Designing a nanobody against a carrier domain-containing protein

The target was a carrier domain-containing protein from Planctomycetaceae.

Target sequence: MDSPILNRLTAFLRSVTGQQELTHTTDLLDSGLLDSLTMMDLLVFVESEFDLRLDFQDIRPELFKNPETIANLIVSRLASRNQSEAA

Starting nanobody, numbered sequentially rather than by an antibody scheme: QVQLVESGGGLVQAGGSLRLSCAASGFTISGYIMAWFRRAPGKEREFVAAIIHSERYTFYTDSVKGRFTISRDHAKNTVSLQMNSLRPEDTAVYYCAAIDIGKFDLGSEEFTYWGQGTRVTVSA

A model of the two together, with the target as the first chain:
Amino acid sequence: MDSPILNRLTAFLRSVTGQQELTHTTDLLDSGLLDSLTMMDLLVFVESEFDLRLDFQDIRPELFKNPETIANLIVSRLASRNQSEAA
Amino acid sequence: QVQLVESGGGLVQAGGSLRLSCAASGFTISGYIMAWFRRAPGKEREFVAAIIHSERYTFYTDSVKGRFTISRDHAKNTVSLQMNSLRPEDTAVYYCAAIDIGKFDLGSEEFTYWGQGTRVTVSA
């Protein structure tokens, strides 16, 4: 994966979890790497880095399974926001 | 035994304030997303507020933004909802919930724990 969003997200997740071997497809939920504290840090990172505040309804297991699914969520929400802002 | 127990509900006039509290026993809330939901008469339960880990990251439904504040006390193992500028449409039974991040889904009944609720009545 050559997505800048995915690469930045994966680097962030390596840092906050301490798992330098974490890949784009590493399961964050079943592994226990994503808990309430790291979830908060992740959401703060997403808001700060992408100027994007997710809705509570977006916080679902299938969307936060691994860095790739999170990156896809971010891309989708950025696309929706840009369309809304352009209208 | 695992329990969430709400308190602080009651009758209040429009414009008034109430503070709800939710005490957890049998588990620690630190590992969970904590949330408040409410059910008005004849309506389905709806999301009110959530706190991911601390007050640094919270969510509110639009109708309560600026009026309600969710907070958490890790030492007391409680979560609170400060409700200001109350309106008759805030009348509902308010429920506290603990949500496991790995299993959270608003459309799923697989929330980890729910309280039994505390009634809030706001008179005109």

Every structure and every verdict on binding here came from computation, not measurement.

Step 1. The first mutations were I101L/F104L in the binder's CDR3, where I101 lay against target D35, S36 and M39, and F104 against target F56 and I59. The pair was predicted to bind about as well as the starting design, which remained the baseline. L101 kept target D35 and M39, L104 only grazed target P61, and binder R56 reached target M40. Losses and gains may have roughly cancelled.

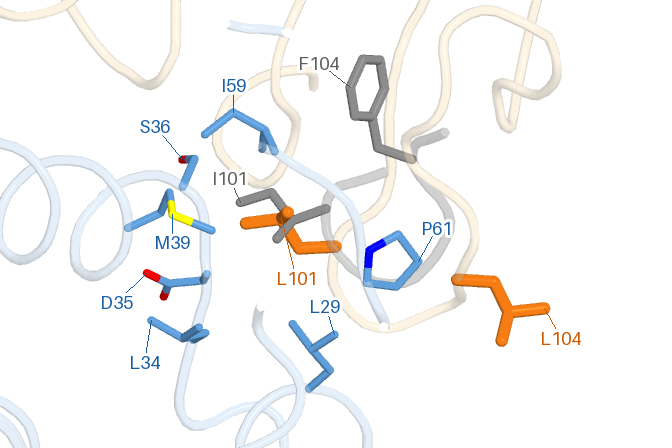
I101L/F104L, with old side chains in gray, new ones in orange and target residues, including D35, M39, I59 and P61, in blue. The close-ups each come from a single predicted structure, whose polar contacts are dashed; the discussion ignores those that don't recur across predictions.

Step 2. F104L was then tried alone, replacing the ring that met target F56 and I59. This variant was predicted to bind worse. The leucine settled against target L29, I59 and F64, and binder R56 gained a salt bridge to target D41, so the contacts did not readily explain the decline.

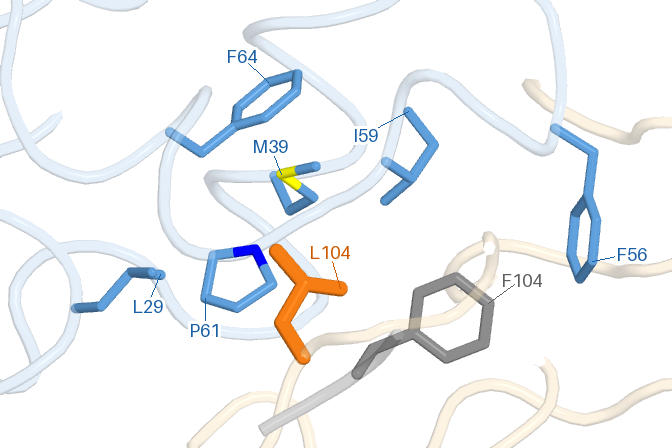
F104L among target L29, F56, I59 and F64.

Step 3. In CDR1, I33L changed a residue that only brushed target F56 and I59. The prediction was for worse binding. L33 had no lasting contact with the target, although CDR3 picked up some. With so little direct contact at stake, isoleucine's shape may have mattered for supporting the binder's loops.

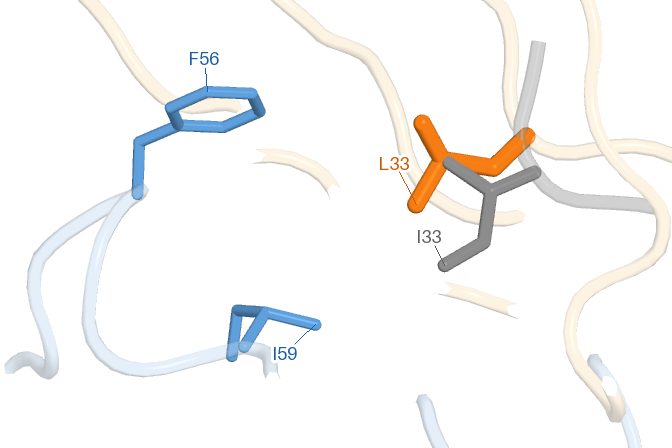
I33L beside target F56 and I59.

Step 4. I52L/E110W altered two loops: I52 in CDR2 rested on target M39, M40 and L43, while E110 in CDR3 had no stable partner on the target. The design was predicted to bind better and became the baseline. L52 kept both methionines. W110 lay against target L29, I59, R60 and P61 and hydrogen-bonded to the backbone of I59. Meanwhile, hydrogen bonding to target S36 shifted to the backbones of binder Y32 and H53. Tryptophan offers a broad nonpolar ring and an NH donor, which plausibly suited this largely hydrophobic patch, but neither mutation was tested alone.

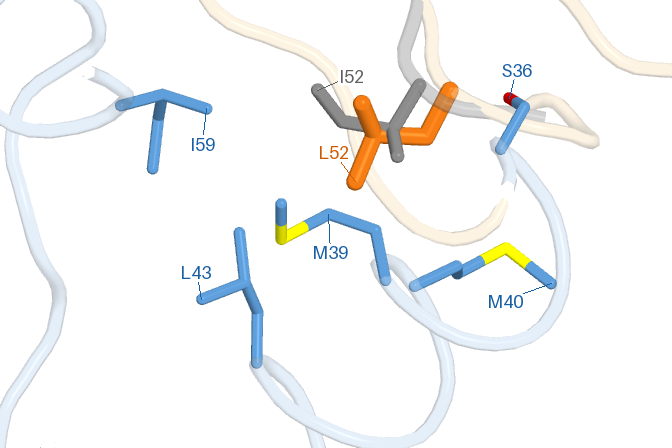
I52L with target M39, M40 and L43.

Step 5. H53I replaced a CDR2 histidine that touched target L37 and M40 and bonded through its backbone to target S36. Predicted binding was far worse. I53 kept the nonpolar contacts, but both it and binder Y32 lost their backbone bonds to S36. A side chain that branches close to the backbone may have disturbed the local fit.

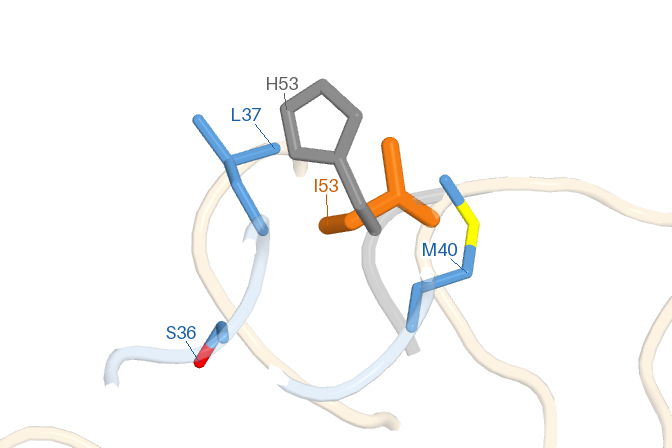
H53I facing target S36, L37 and M40.

Step 6. Next came S54G/G102N. S54 in CDR2 leaned on target M40, and G102 in CDR3 just reached target L29. Together they were predicted to bind far worse. G54 scarcely met M40, while N102 contacted target D35 and bonded to the backbone of target S36; binder Y32 and H53 lost their own bonds to that serine. The asparagine may have displaced better interactions, or the glycine may have loosened CDR2.

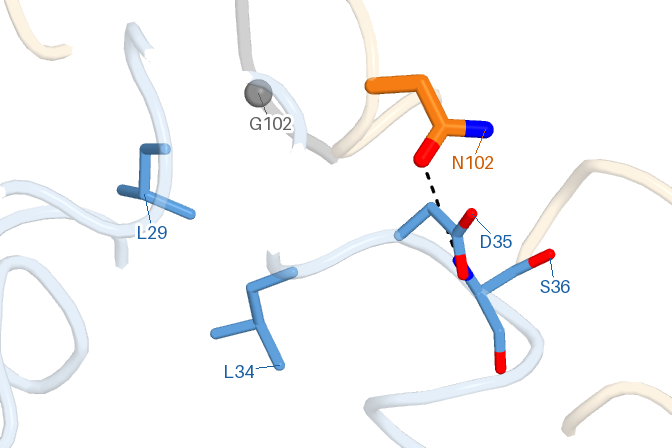
G102N near target L29, L34, D35 and S36.

Step 7. Y32M changed a CDR1 tyrosine whose backbone hydrogen-bonded to target S36. The variant was predicted to bind better, and Y32M joined I52L/E110W in the baseline. M32 itself only skimmed S36, but the backbone of binder S30 and the side chain of binder H53 bonded to that serine again, and binder L52 reached target L43. The benefit was probably indirect, with the slimmer, flexible methionine letting neighbouring residues settle.

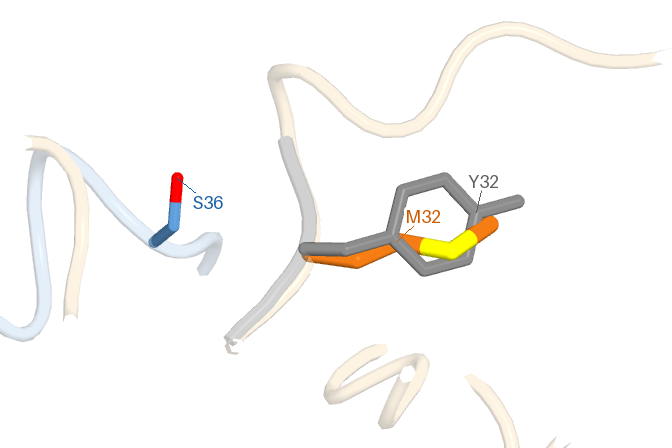
Y32M next to target S36.

Step 8. I33L was tried on this new baseline, where I33 lightly touched target S36, F56 and I59. The result was predicted to bind far worse. Leucine made the same faint contacts, but binder H53 let go of target S36 and binder S108 left target E62, despite gains elsewhere in CDR3. As in step 3, the isoleucine seemed to matter for positioning other residues.

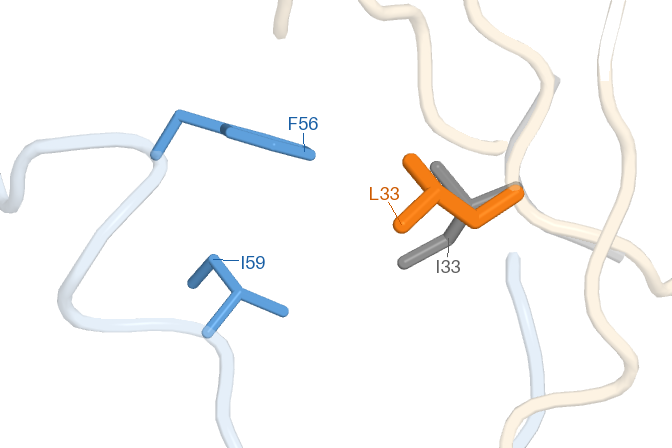
I33L with target F56 and I59.

Step 9. In H53V/F104L, the original histidine hydrogen-bonded to target S36 and touched L37 and M40, while the phenylalanine now sat against target L29 and P61. Binding was predicted to be worse. V53 stayed against S36 and L37 but lost the hydrogen bond and M40, and L104 kept only P61. Valine's shorter, nonpolar side chain was a plausible cause, though this step alone could not separate the mutations.

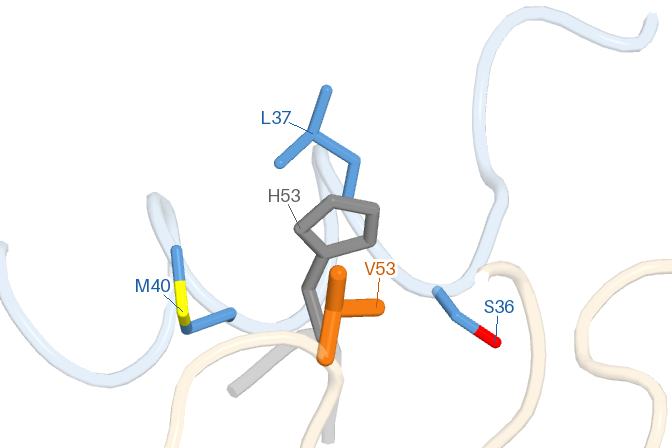
H53V alongside target S36, L37 and M40.

Step 10. L52I/W110D revisited the positions from step 4. L52 contacted target M39, M40 and L43, and W110 covered target L29, I59, R60 and P61. This pair was predicted to bind far worse. I52 kept all the leucine's partners, whereas D110 made no lasting contact and lost the bond to the I59 backbone. That pointed to the loss of tryptophan, without proving it: a short, charged side chain is a poor cover for a nonpolar surface.

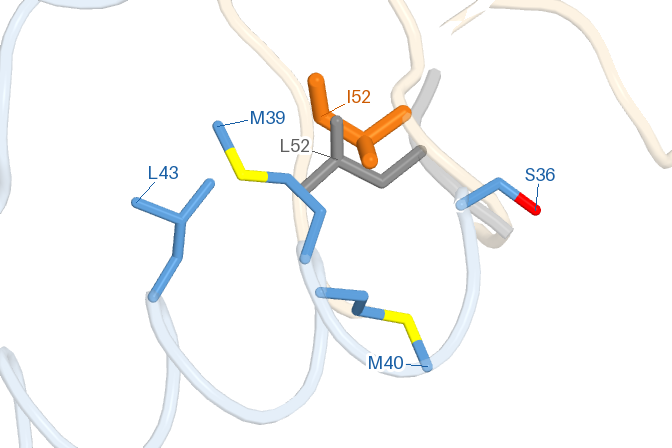
L52I against target M39, M40 and L43.

Step 11. F104L was made by itself on the current baseline, where the ring touched target L29 and P61. Predicted binding was essentially unchanged, and the baseline kept F104. Leucine held on to P61 alone, and binder S108 lost target E62. The ring may have mattered less than in step 2 because binder W110 now covered the same region. This also implicated H53V in the decline at step 9.

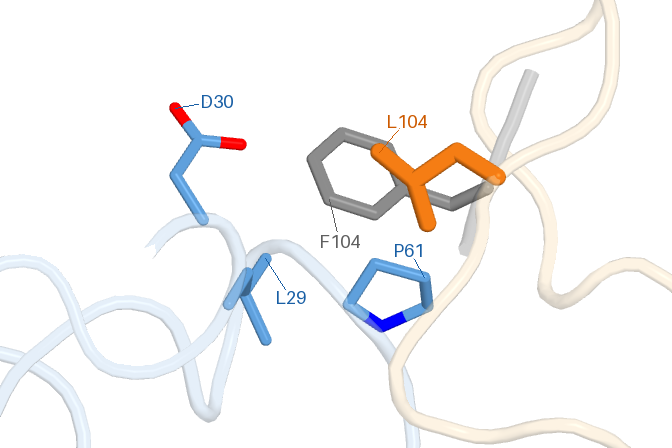
F104L near target L29, D30 and P61.

Step 12. G102Y put an aromatic ring on the CDR3 glycine that grazed target L29. The variant was predicted to bind far worse. It could not be placed reliably on the target, so there were no new contacts to read. Possibly the position had no room for tyrosine.

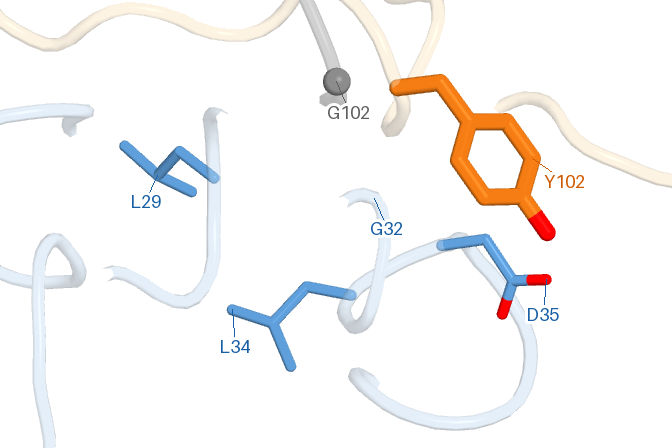
G102Y laid onto the baseline pose, with target L29, G32, L34 and D35.

Step 13. G102E gave the same glycine, beside target L29, an acidic side chain. Far worse binding was predicted here too, with no trustworthy arrangement of the complex. Asparagine, tyrosine and glutamate differ widely in chemistry, so their shared fate suggested a need for glycine's small size or backbone freedom, although asparagine was never tested alone.

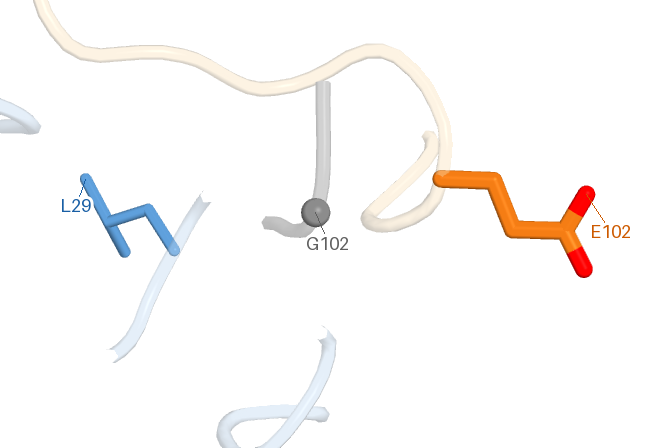
G102E superimposed on the baseline pose, beside target L29.

Step 14. G31Y/S54M changed a CDR1 glycine that formed a backbone-to-backbone hydrogen bond with target S36, and a CDR2 serine that now only brushed target M40. The design was predicted to bind far worse, and its position on the target was uncertain. Either larger side chain could have crowded the loops' close approach.

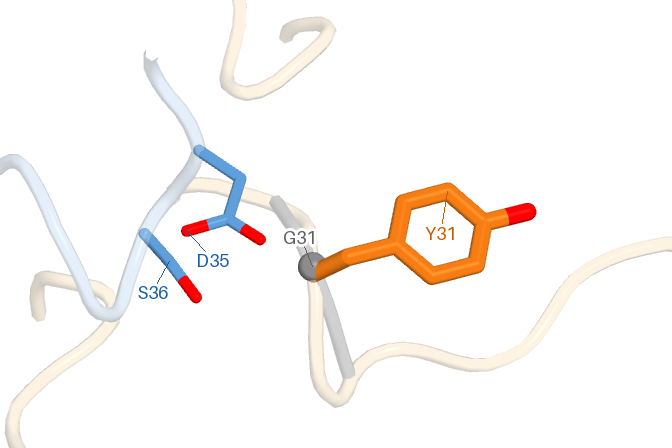
G31Y laid onto the baseline pose, with target D35 and S36.

Step 15. M32Q/Y57N followed. M32 lay at the edge of target S36, while Y57 in CDR2 spread across target M40, L43, V44 and R53 and hydrogen-bonded to target E47. The prediction was for far worse binding, and no dependable complex emerged. Asparagine probably could not replace the tyrosine's surface and reach, but M32Q may also have contributed.

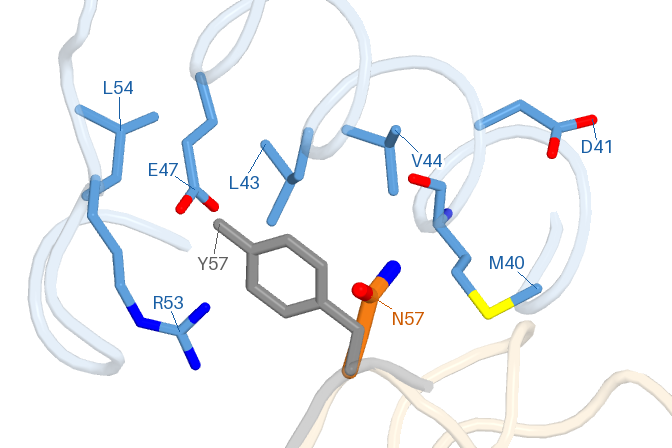
Y57N overlaid on the baseline pose, among target M40, L43, V44, E47 and R53.

Step 16. H53M/F59V exchanged two CDR2 rings: H53 met target S36, L37 and M40, and F59 met target D55, F56 and I59. This combination was predicted to bind far worse. No reliable structure was available to show why, though losing the histidine's hydrogen bond or the phenylalanine's broad face could each have played a part.

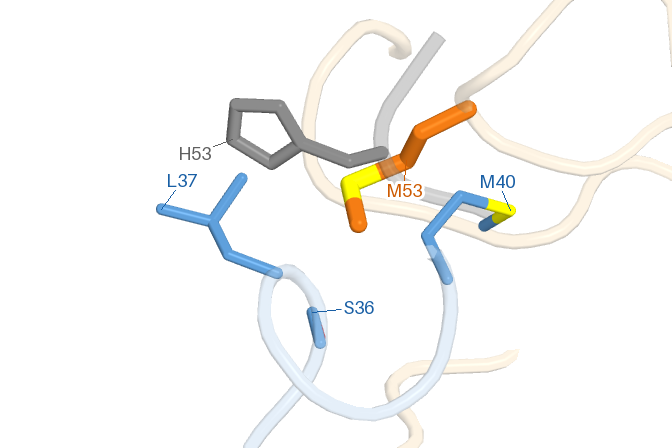
H53M laid onto the baseline pose, with target S36, L37 and M40.

Step 17. G31D changed only the CDR1 glycine whose backbone bonded to that of target S36. It was predicted to bind far worse, with no convincing placement on the target. Taken with step 14, this suggested that the loop needed glycine's compactness or flexibility there; repulsion from target D35 may have added to the aspartate's cost.

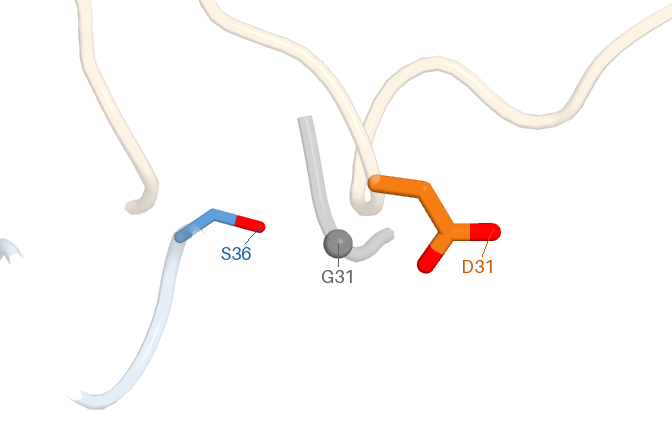
G31D superimposed on the baseline pose, next to target S36.

The best design was therefore the baseline from step 7, carrying Y32M/I52L/E110W. It was predicted to bind far better than the starting nanobody, and its interface was modelled with confidence.

Final sequence: QVQLVESGGGLVQAGGSLRLSCAASGFTISGMIMAWFRRAPGKEREFVAAILHSERYTFYTDSVKGRFTISRDHAKNTVSLQMNSLRPEDTAVYYCAAIDIGKFDLGSEWFTYWGQGTRVTVSA

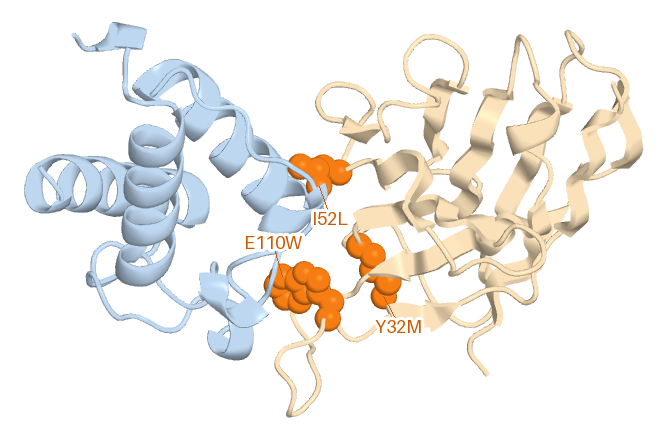
The whole final complex, with the target in pale blue, the binder in pale orange and the side chains of Y32M/I52L/E110W as orange spheres.

For this target, the predictions favored broad nonpolar coverage supported by well-placed hydrogen bonds. In CDR2, aliphatic L52 and aromatic Y57 together covered the target's helical face of M39, M40, L43 and V44, with the tyrosine also bonding to target E47 and the backbone of binder T58 to target R53. Binder F47, A50, F59 and I99 gathered around target F56, though none was tested alone. In CDR3, the favored designs carried a large aromatic residue, W110, over target L29 and I59 through P61. With it present, binder position 104 accepted either phenylalanine or leucine, while aliphatic I101 met target L34, D35 and M39.

Around target S36, the predictions favored a precise fit: backbone hydrogen bonds from binder S30 and G31, a histidine at 53 able both to hydrogen-bond and to lie against nonpolar neighbours, and methionine over tyrosine at 32. They argued against adding side chains at binder G31 or G102, swapping I33 for leucine, or making H53 aliphatic. On the weaker evidence of paired mutations, they also discouraged an acidic residue at binder position 110 and smaller residues in place of Y57 or F59.